Student: What is the target, and where is its site?

Tutor: It is a HIRAN domain-containing protein from Sphingomonas, possibly just one domain of it. The site spans several strands and the loops and helices beside them. All the structures and effects we discuss come from computer prediction rather than measurement.

Student: Here is the target sequence: MGCNDFSLPAVGEVYDNEDGTSRQDELRLLVPGDVLALVREPDNPHDRMAVAIFTARGVRVGYLRRDRAVWVGSKIDRGYPINVIVERVKGAHLQGAKLGLVMRVNMDGEEPELDEQPVRRAAA

The starting binder is a nanobody, numbered sequentially along its chain: QVQLQESGGGLVQAGDSLRLSCAASGRIFSIRAMGWFRQAPGKEREFVAASDRRTSYADSVKGRFTISRNNAKNTVYLQMNSLKPEDTAVYYCVAIIVEYLDDDGGSGTGLYWGQGTQVTVSS

The two are predicted to dock like this:
Amino acid sequence: MGCNDFSLPAVGEVYDNEDGTSRQDELRLLVPGDVLALVREPDNPHDRMAVAIFTARGVRVGYLRRDRAVWVGSKIDRGYPINVIVERVKGAHLQGAKLGLVMRVNMDGEEPELDEQPVRRAAA
Amino acid sequence: QVQLQESGGGLVQAGDSLRLSCAASGRIFSIRAMGWFRQAPGKEREFVAASDRRTSYADSVKGRFTISRNNAKNTVYLQMNSLKPEDTAVYYCVAIIVEYLDDDGGSGTGLYWGQGTQVTVSS
């Protein structure tokens, strides 16, 4: 694993955006290593601490959970060089469930690294 | 402060080629991703191509369009070959950029769009 990298799950992936774009459809286009952006939404009427997740296509796909949004939002405000990539899209196979997003994050300006083994539980 | 500037649009005939450029300028710490969208009159904005760790293309342009980058110049290109009237649109550059926020050494990440460049393909 990358020494300073960590994994971070998204929330809200199941809802559509206000402009009608589908978060679920965008998630179907993502693969591990794709670049993401974390963007504060201080004008969000439901949560002024909200941190949204955007793809390189400019589509919001979700948010950070509130406790993570406060901490990460502080790092954004302090100008940390935060680099984010897709680690994996959960539920991409025959699970019949909605898709979820797991991100890989580095806050030191370095490229996040994906693990050589995708997950500990199923790795050979 | 960070700006994206497209260039290279114009009026061409079907079958012609064009090369679009998009240069990023300002207090840039790093460019994470760059890409292209287009919007035809009366239609929704459509993804065309993106380059981050990999390249990706809309099905409608695969084999005809090629995205490439010159990292030393903070510039992305879109080579458009075998143009068709349906490629007529305003083409927008988009980027995920980490910028310096102030002179205190901090940085921030944002999503940036260019102003667009018109491509018109006549039959």
């Amino acid at each position: 694993m990358g020494c300073n990298d960590f994994s971070l799950p998204a929330v809200g992936e199941v809802y559509d955006n206000e402009d009608g774009t589908s978060r679920q459809d965008e998630l179907r286009l993502l693969v591990p290593g794709d670049v993401l952006a974390l963007v504060r939404e201080p004008d969000n009427p439901h949560d002024r601490m909200a941190v949204a997740i955007f793809t390189a296509r400019g589509v919001r796909v979700g948010y950070l959970r509130r406790d993570r949004a406060v901490w990460v939002g502080s790092k954004i405000d302090r100008g940390y060089p935060i680099n984010v990539i897709v680690e994996r899209v959960k539920g991409a196979h025959l699970q019949g469930a909605k898709l979820g997003l797991v991100m890989r994050v580095n806050m030191d300006g370095e490229e996040p690294e994906l693990d050589e083994q995708p997950v500990r539980r199923a790795a050979a | 402060q960070v700006q994206l500037q497209e260039s290279g649009g114009g009026l061409v005939q079907a079958g012609d080629s064009l090369r679009l450029s998009c240069a990023a300028s300002g207090r840039i710490f790093s460019i994470r991703a760059m890409g292209w969208f287009r919007q035809a009159p009366g239609k929704e904005r459509e993804f065309v191509a993106a380059s981050d760790r990999r390249t990706s293309y809309a099905d409608s342009v695969k084999g005809r369009f090629t995205i490439s980058r010159n990292n030393a110049k903070n510039t992305v290109y879109l080579q458009m070959n075998s143009l068709k009237p349906e490629d007529t649109a305003v083409y927008y550059c988009v980027a995920i950029i980490v910028e310096y926020l102030d002179d205190d050494g901090g940085s921030g990440t944002g999503l940036y769009w260019g102003q667009g460049t018109q491509v018109t393909v006549s039959s």

What does the binder swap S56Y do, in CDR2?

Tutor: It is predicted to strengthen binding. The starting design has no reliable placement on the target, whereas Y56 hydrogen-bonds to target D34 and rests against target R57. Tyrosine probably suits this charged patch because it offers both a long-reaching hydroxyl and a flat ring. This variant becomes the template, the best design so far, on which further swaps are made.

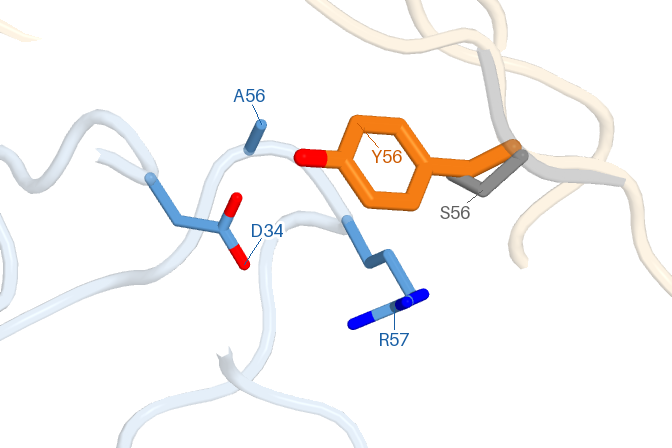
S56Y with target D34, A56 and R57, the old binder laid onto the new pose; old side chains are gray, new ones orange and target residues blue. These views use one predicted model apiece and draw its polar contacts as dashes; a bond that most other predictions lack is treated as absent in the text.

Student: What about L101V together with G108F, in CDR3?

Tutor: The pair scores far below the template. L101 lies against target G79 and Y80, and G108 grazes target I76, but the variant has no dependable pose. Valine may lack reach, or phenylalanine may crowd the loop; the effects cannot be separated.

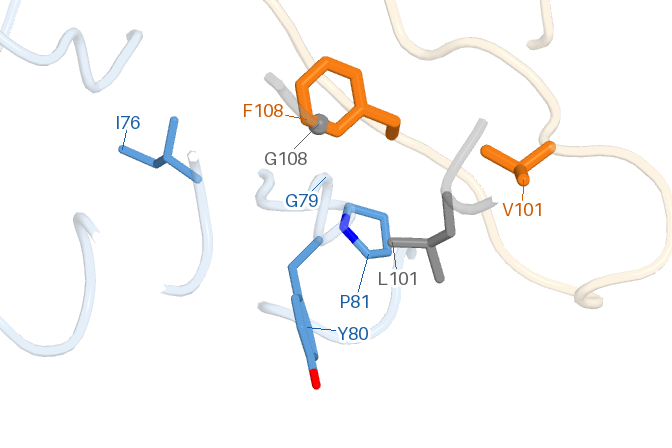
L101V and G108F with target I76, G79, Y80 and P81.

Student: And G108A alone?

Tutor: That is predicted to weaken binding, and the placement becomes uncertain. The faint contact with target I76 explains little. Since even a methyl group costs something, the loop may need glycine's backbone freedom here.

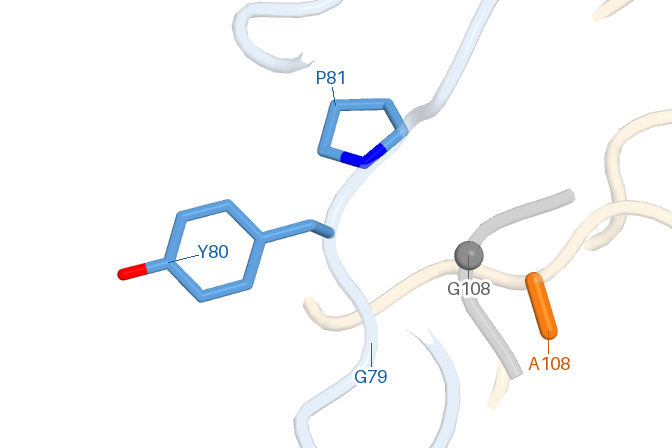
G108A with target G79, Y80 and P81.

Student: How does Y100P fare, in the same loop?

Tutor: It is computed to be unfavorable. Y100 only brushes target G79, yet with proline no clear pose emerges. Proline restricts the backbone and removes its amide hydrogen, so it may distort CDR3.

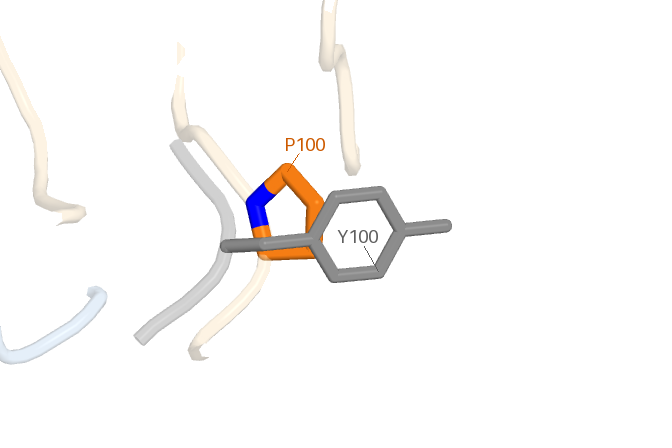
Y100P, with no target residue close enough to draw.

Student: What happens with S107I?

Tutor: It scores below the template. S107 sits at the edge of contact with target I76 and G79, and the variant cannot be placed with confidence. A branched, nonpolar side chain may fit poorly beside that stretch of target backbone.

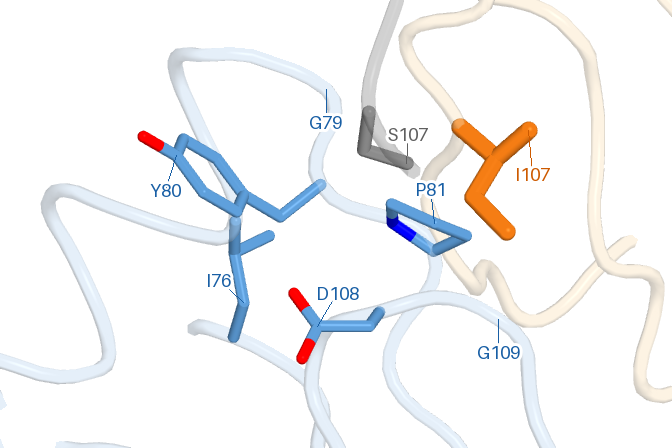
S107I laid onto the earlier pose, with target I76, G79, Y80 and P81.

Student: Back in CDR2, what about R54K?

Tutor: This swap is predicted to destabilize the complex. Binder R54 forms a salt bridge with target D34 and a hydrogen bond to the backbone of target L29, despite the like charge of target R57 nearby. With lysine the pose is unresolved. It keeps the charge, but perhaps cannot span both partners as arginine's broad guanidinium group does.

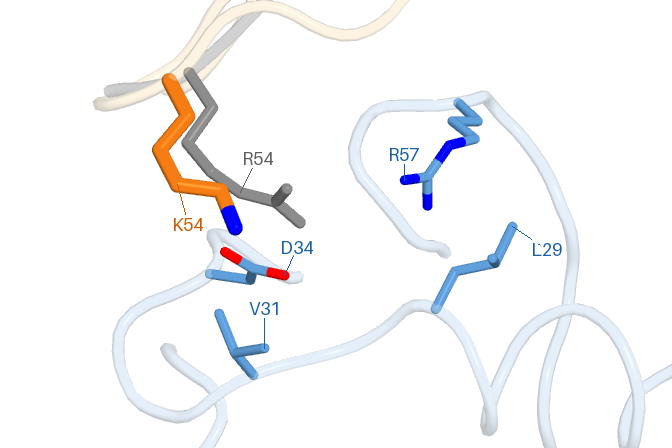
R54K with target L29, V31, D34 and R57.

Student: And R54M?

Tutor: Methionine is predicted to weaken binding sharply, leaving no trustworthy pose. It avoids repulsion from target R57, but can neither pair with D34 nor donate a hydrogen bond to L29. Those attractions apparently matter more.

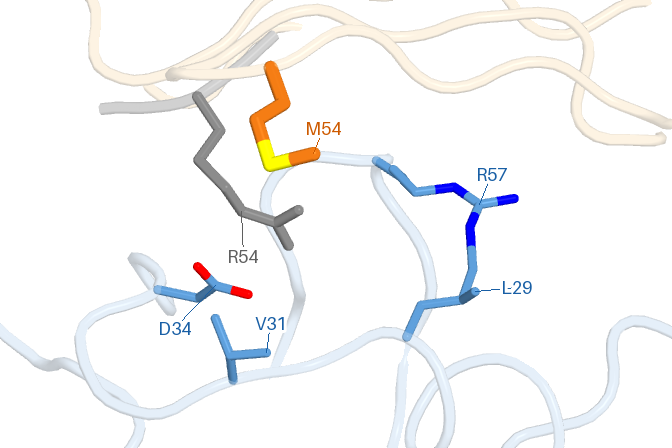
R54M with target L29, V31, D34 and R57.

Student: What does D52M do nearby?

Tutor: It is computed to be highly unfavorable. Binder D52 lies close to the similarly charged target D34, but it also touches target V35 and hydrogen-bonds to its backbone. Methionine gives no settled pose, suggesting that this short polar anchor is worth the repulsion.

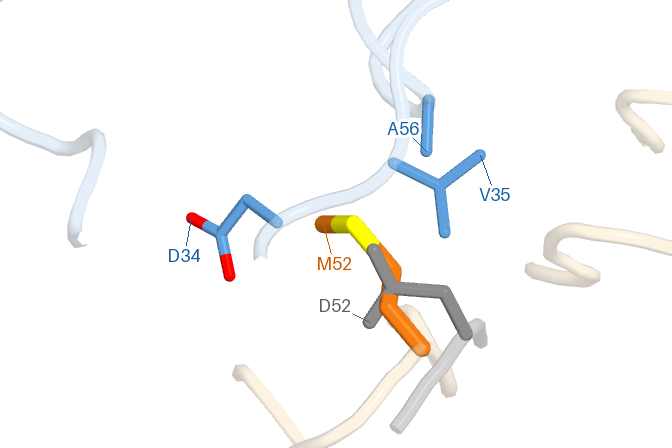
D52M with target D34, V35 and A56.

Student: What about I97G, in CDR3?

Tutor: It is predicted to stabilize the complex. Neither isoleucine nor glycine keeps a consistent contact with the target, but elsewhere binder A33 now meets target V35, and binder R54 meets target V31. The effect looks indirect, perhaps from the loops settling closer once the bulk is gone. The template now carries S56Y and I97G.

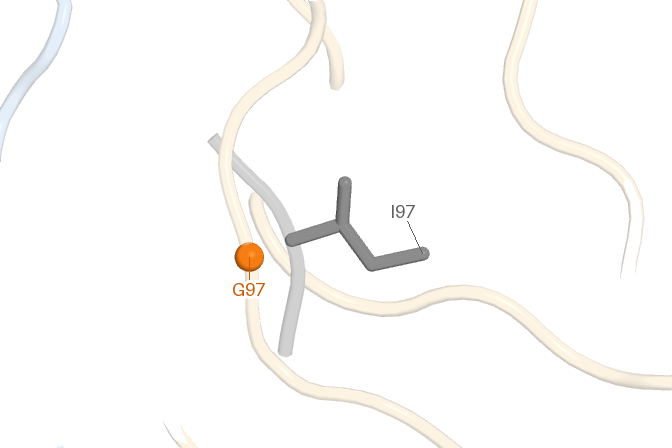
I97G, with no target residue close enough to draw.

Student: How does R54K do on this template?

Tutor: It scores far below it, with no reliable placement. Here arginine lies against target V31 as well as holding L29 and D34, so there may be more to lose.

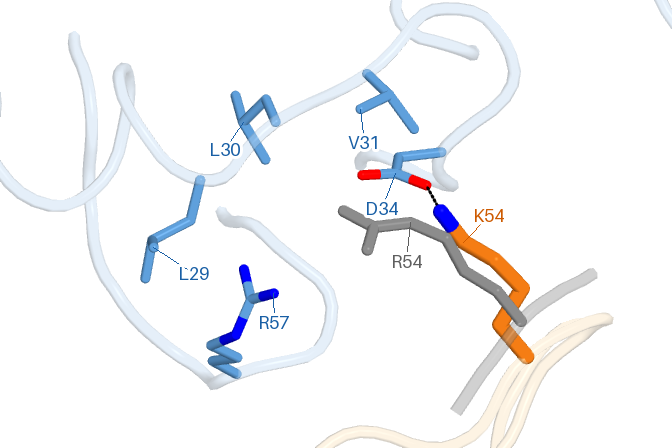
R54K with target L29, L30, V31, D34 and R57.

Student: And L101F with T109I, both in CDR3?

Tutor: Together they are predicted to destabilize the complex greatly. Binder L101 rests on target G79 and binder T109 skims target L38, while the variant's pose is uncertain. The ring may be too bulky, or threonine's hydroxyl may be missed, but neither swap is isolated.

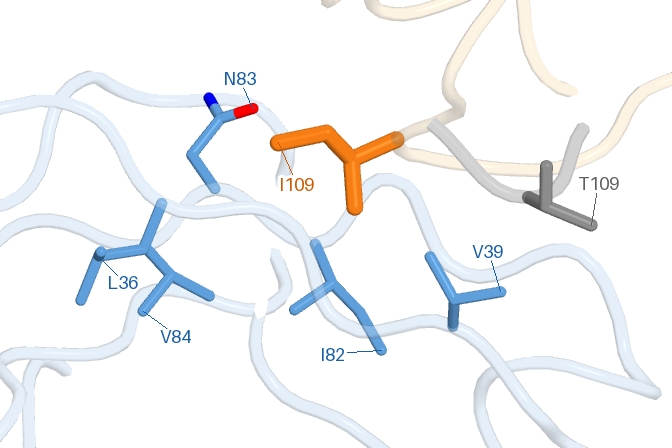
T109I laid onto the earlier pose, with target L36, V39, I82, N83 and V84.

Student: What about R32K, in CDR1?

Tutor: A large weakening of binding is predicted. Binder R32 runs along target V35 and N83, hydrogen-bonds to the V84 backbone and forms a salt bridge with target E111. Lysine yields no firm pose, so charge alone seems insufficient; arginine's reach and extra donors probably count.

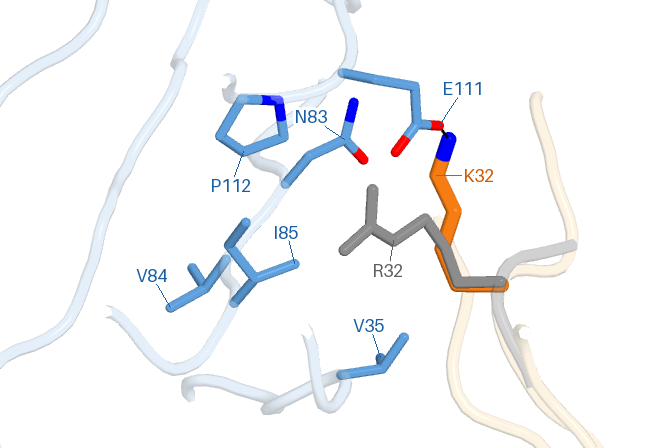
R32K with target V35, N83, V84 and E111.

Student: What is the effect of I96S?

Tutor: It is computed to be strongly unfavorable. I96, at the base of CDR3, nestles against target V35, A37 and A56. Small, polar serine would leave that hydrophobic patch poorly covered, which may be why the placement turns doubtful.

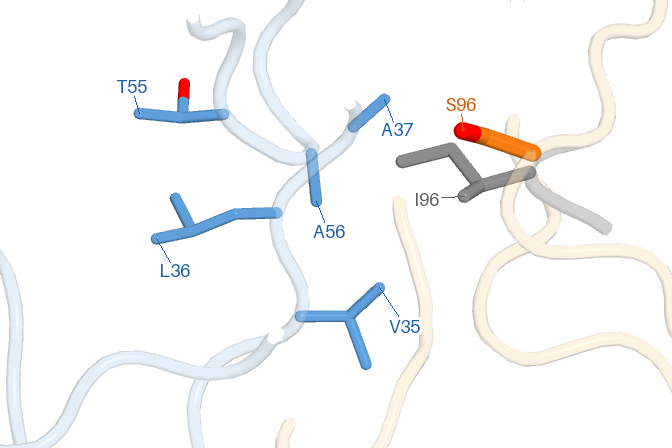
I96S with target V35, A37, T55 and A56.

Student: And F29V combined with R32T, in CDR1?

Tutor: This variant scores well below the template, by a wide margin, and lacks a clear pose. Binder F29 lies against target P81 and G109, and valine offers less surface. Threonine has neither the length nor the charge for R32's link to target E111. That fits the lysine result, although either swap could contribute.

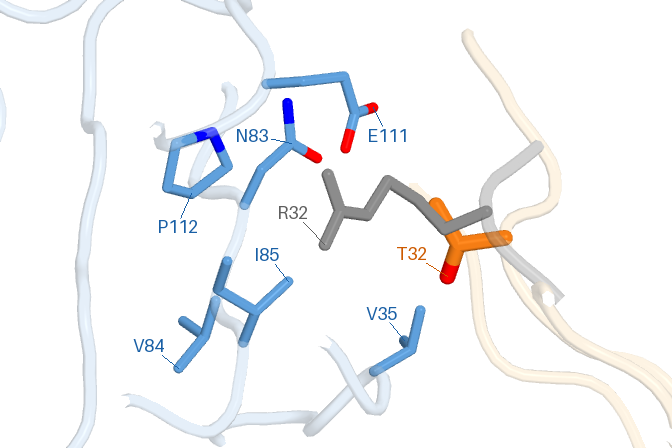
R32T with target V35, N83, V84 and E111.

Student: What about R54H?

Tutor: Histidine is predicted to destabilize the complex severely, and no dependable pose remains. Shorter and mostly uncharged, it probably cannot reproduce arginine's contacts with target L29, V31 and D34.

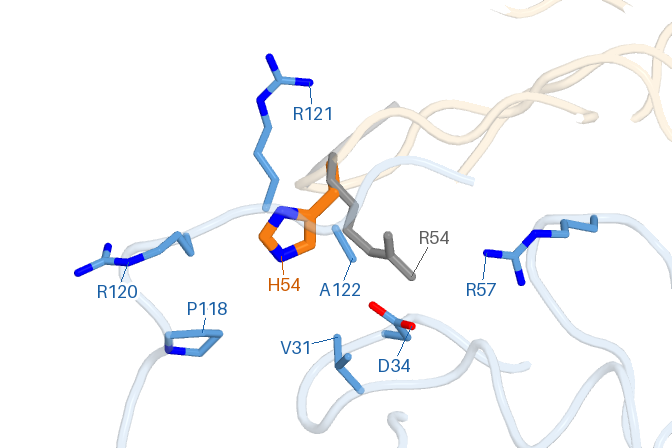
R54H with target residues including V31, D34 and R57.

Student: How about S107N with L111F, in CDR3?

Tutor: The pair is predicted to strengthen binding greatly and is carried forward. Where S107 just grazes target I76, N107 hydrogen-bonds to the backbone of target G79, through both its main chain and its side chain, and lies against Y80 and P81. Binder L111 touches target V39, whereas F111 rests on target A37, F54 and G58.

Elsewhere, binder T109 gains hydrogen bonds to the backbone of target L38, and binder E99 meets target P81. Binder F29 leaves target P81 and G109, and binder A50 leaves target A56. CDR3 appears to reseat itself, with an amide matching exposed backbone and a ring covering a nonpolar patch, but neither swap can take the credit alone.

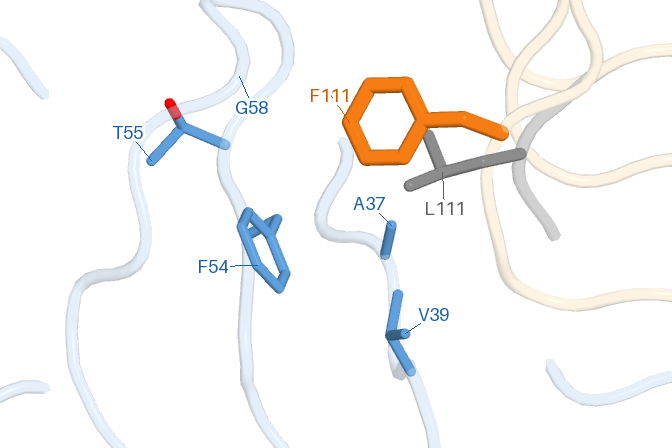
L111F with target A37, V39, F54, T55 and G58.

Student: Which design is best overall?

Tutor: The one carrying S56Y, I97G, S107N and L111F. It scores far above the start, and its interface is predicted with confidence.

Its sequence is: QVQLQESGGGLVQAGDSLRLSCAASGRIFSIRAMGWFRQAPGKEREFVAASDRRTYYADSVKGRFTISRNNAKNTVYLQMNSLKPEDTAVYYCVAIGVEYLDDDGGNGTGFYWGQGTQVTVSS

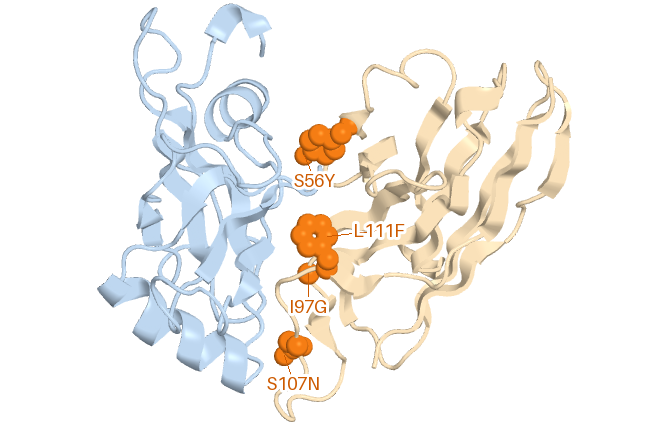
The final complex, with the target pale blue, the binder pale orange and side chains that differ from the start as orange spheres.

Student: So what does this target want from a binder?

Tutor: The predictions favor polar anchors around a hydrophobic patch. They favor arginine at binder position 54, facing target D34 and the L29 backbone, and at 32, which in the final design engages target N83 and E111. Binder D52 holds the backbone of target V35, while Y56 serves target D34 and R57, with framework F37 and F47 also meeting R57.

In CDR3, they favor hydrophobic I96 against target A56 and, as a pair, polar N107 at target G79 and aromatic F111 on target A37, F54 and G58. Binder T109 bonds to the backbone of target L38, and glycine is preferred at binder positions 97 and 108, probably for loop shape.

They disfavor replacing either arginine, even with lysine, and putting methionine at binder position 52, serine at 96, proline at 100 or isoleucine at 107. A nearby like charge is not reason enough to remove a residue that also makes good hydrogen bonds.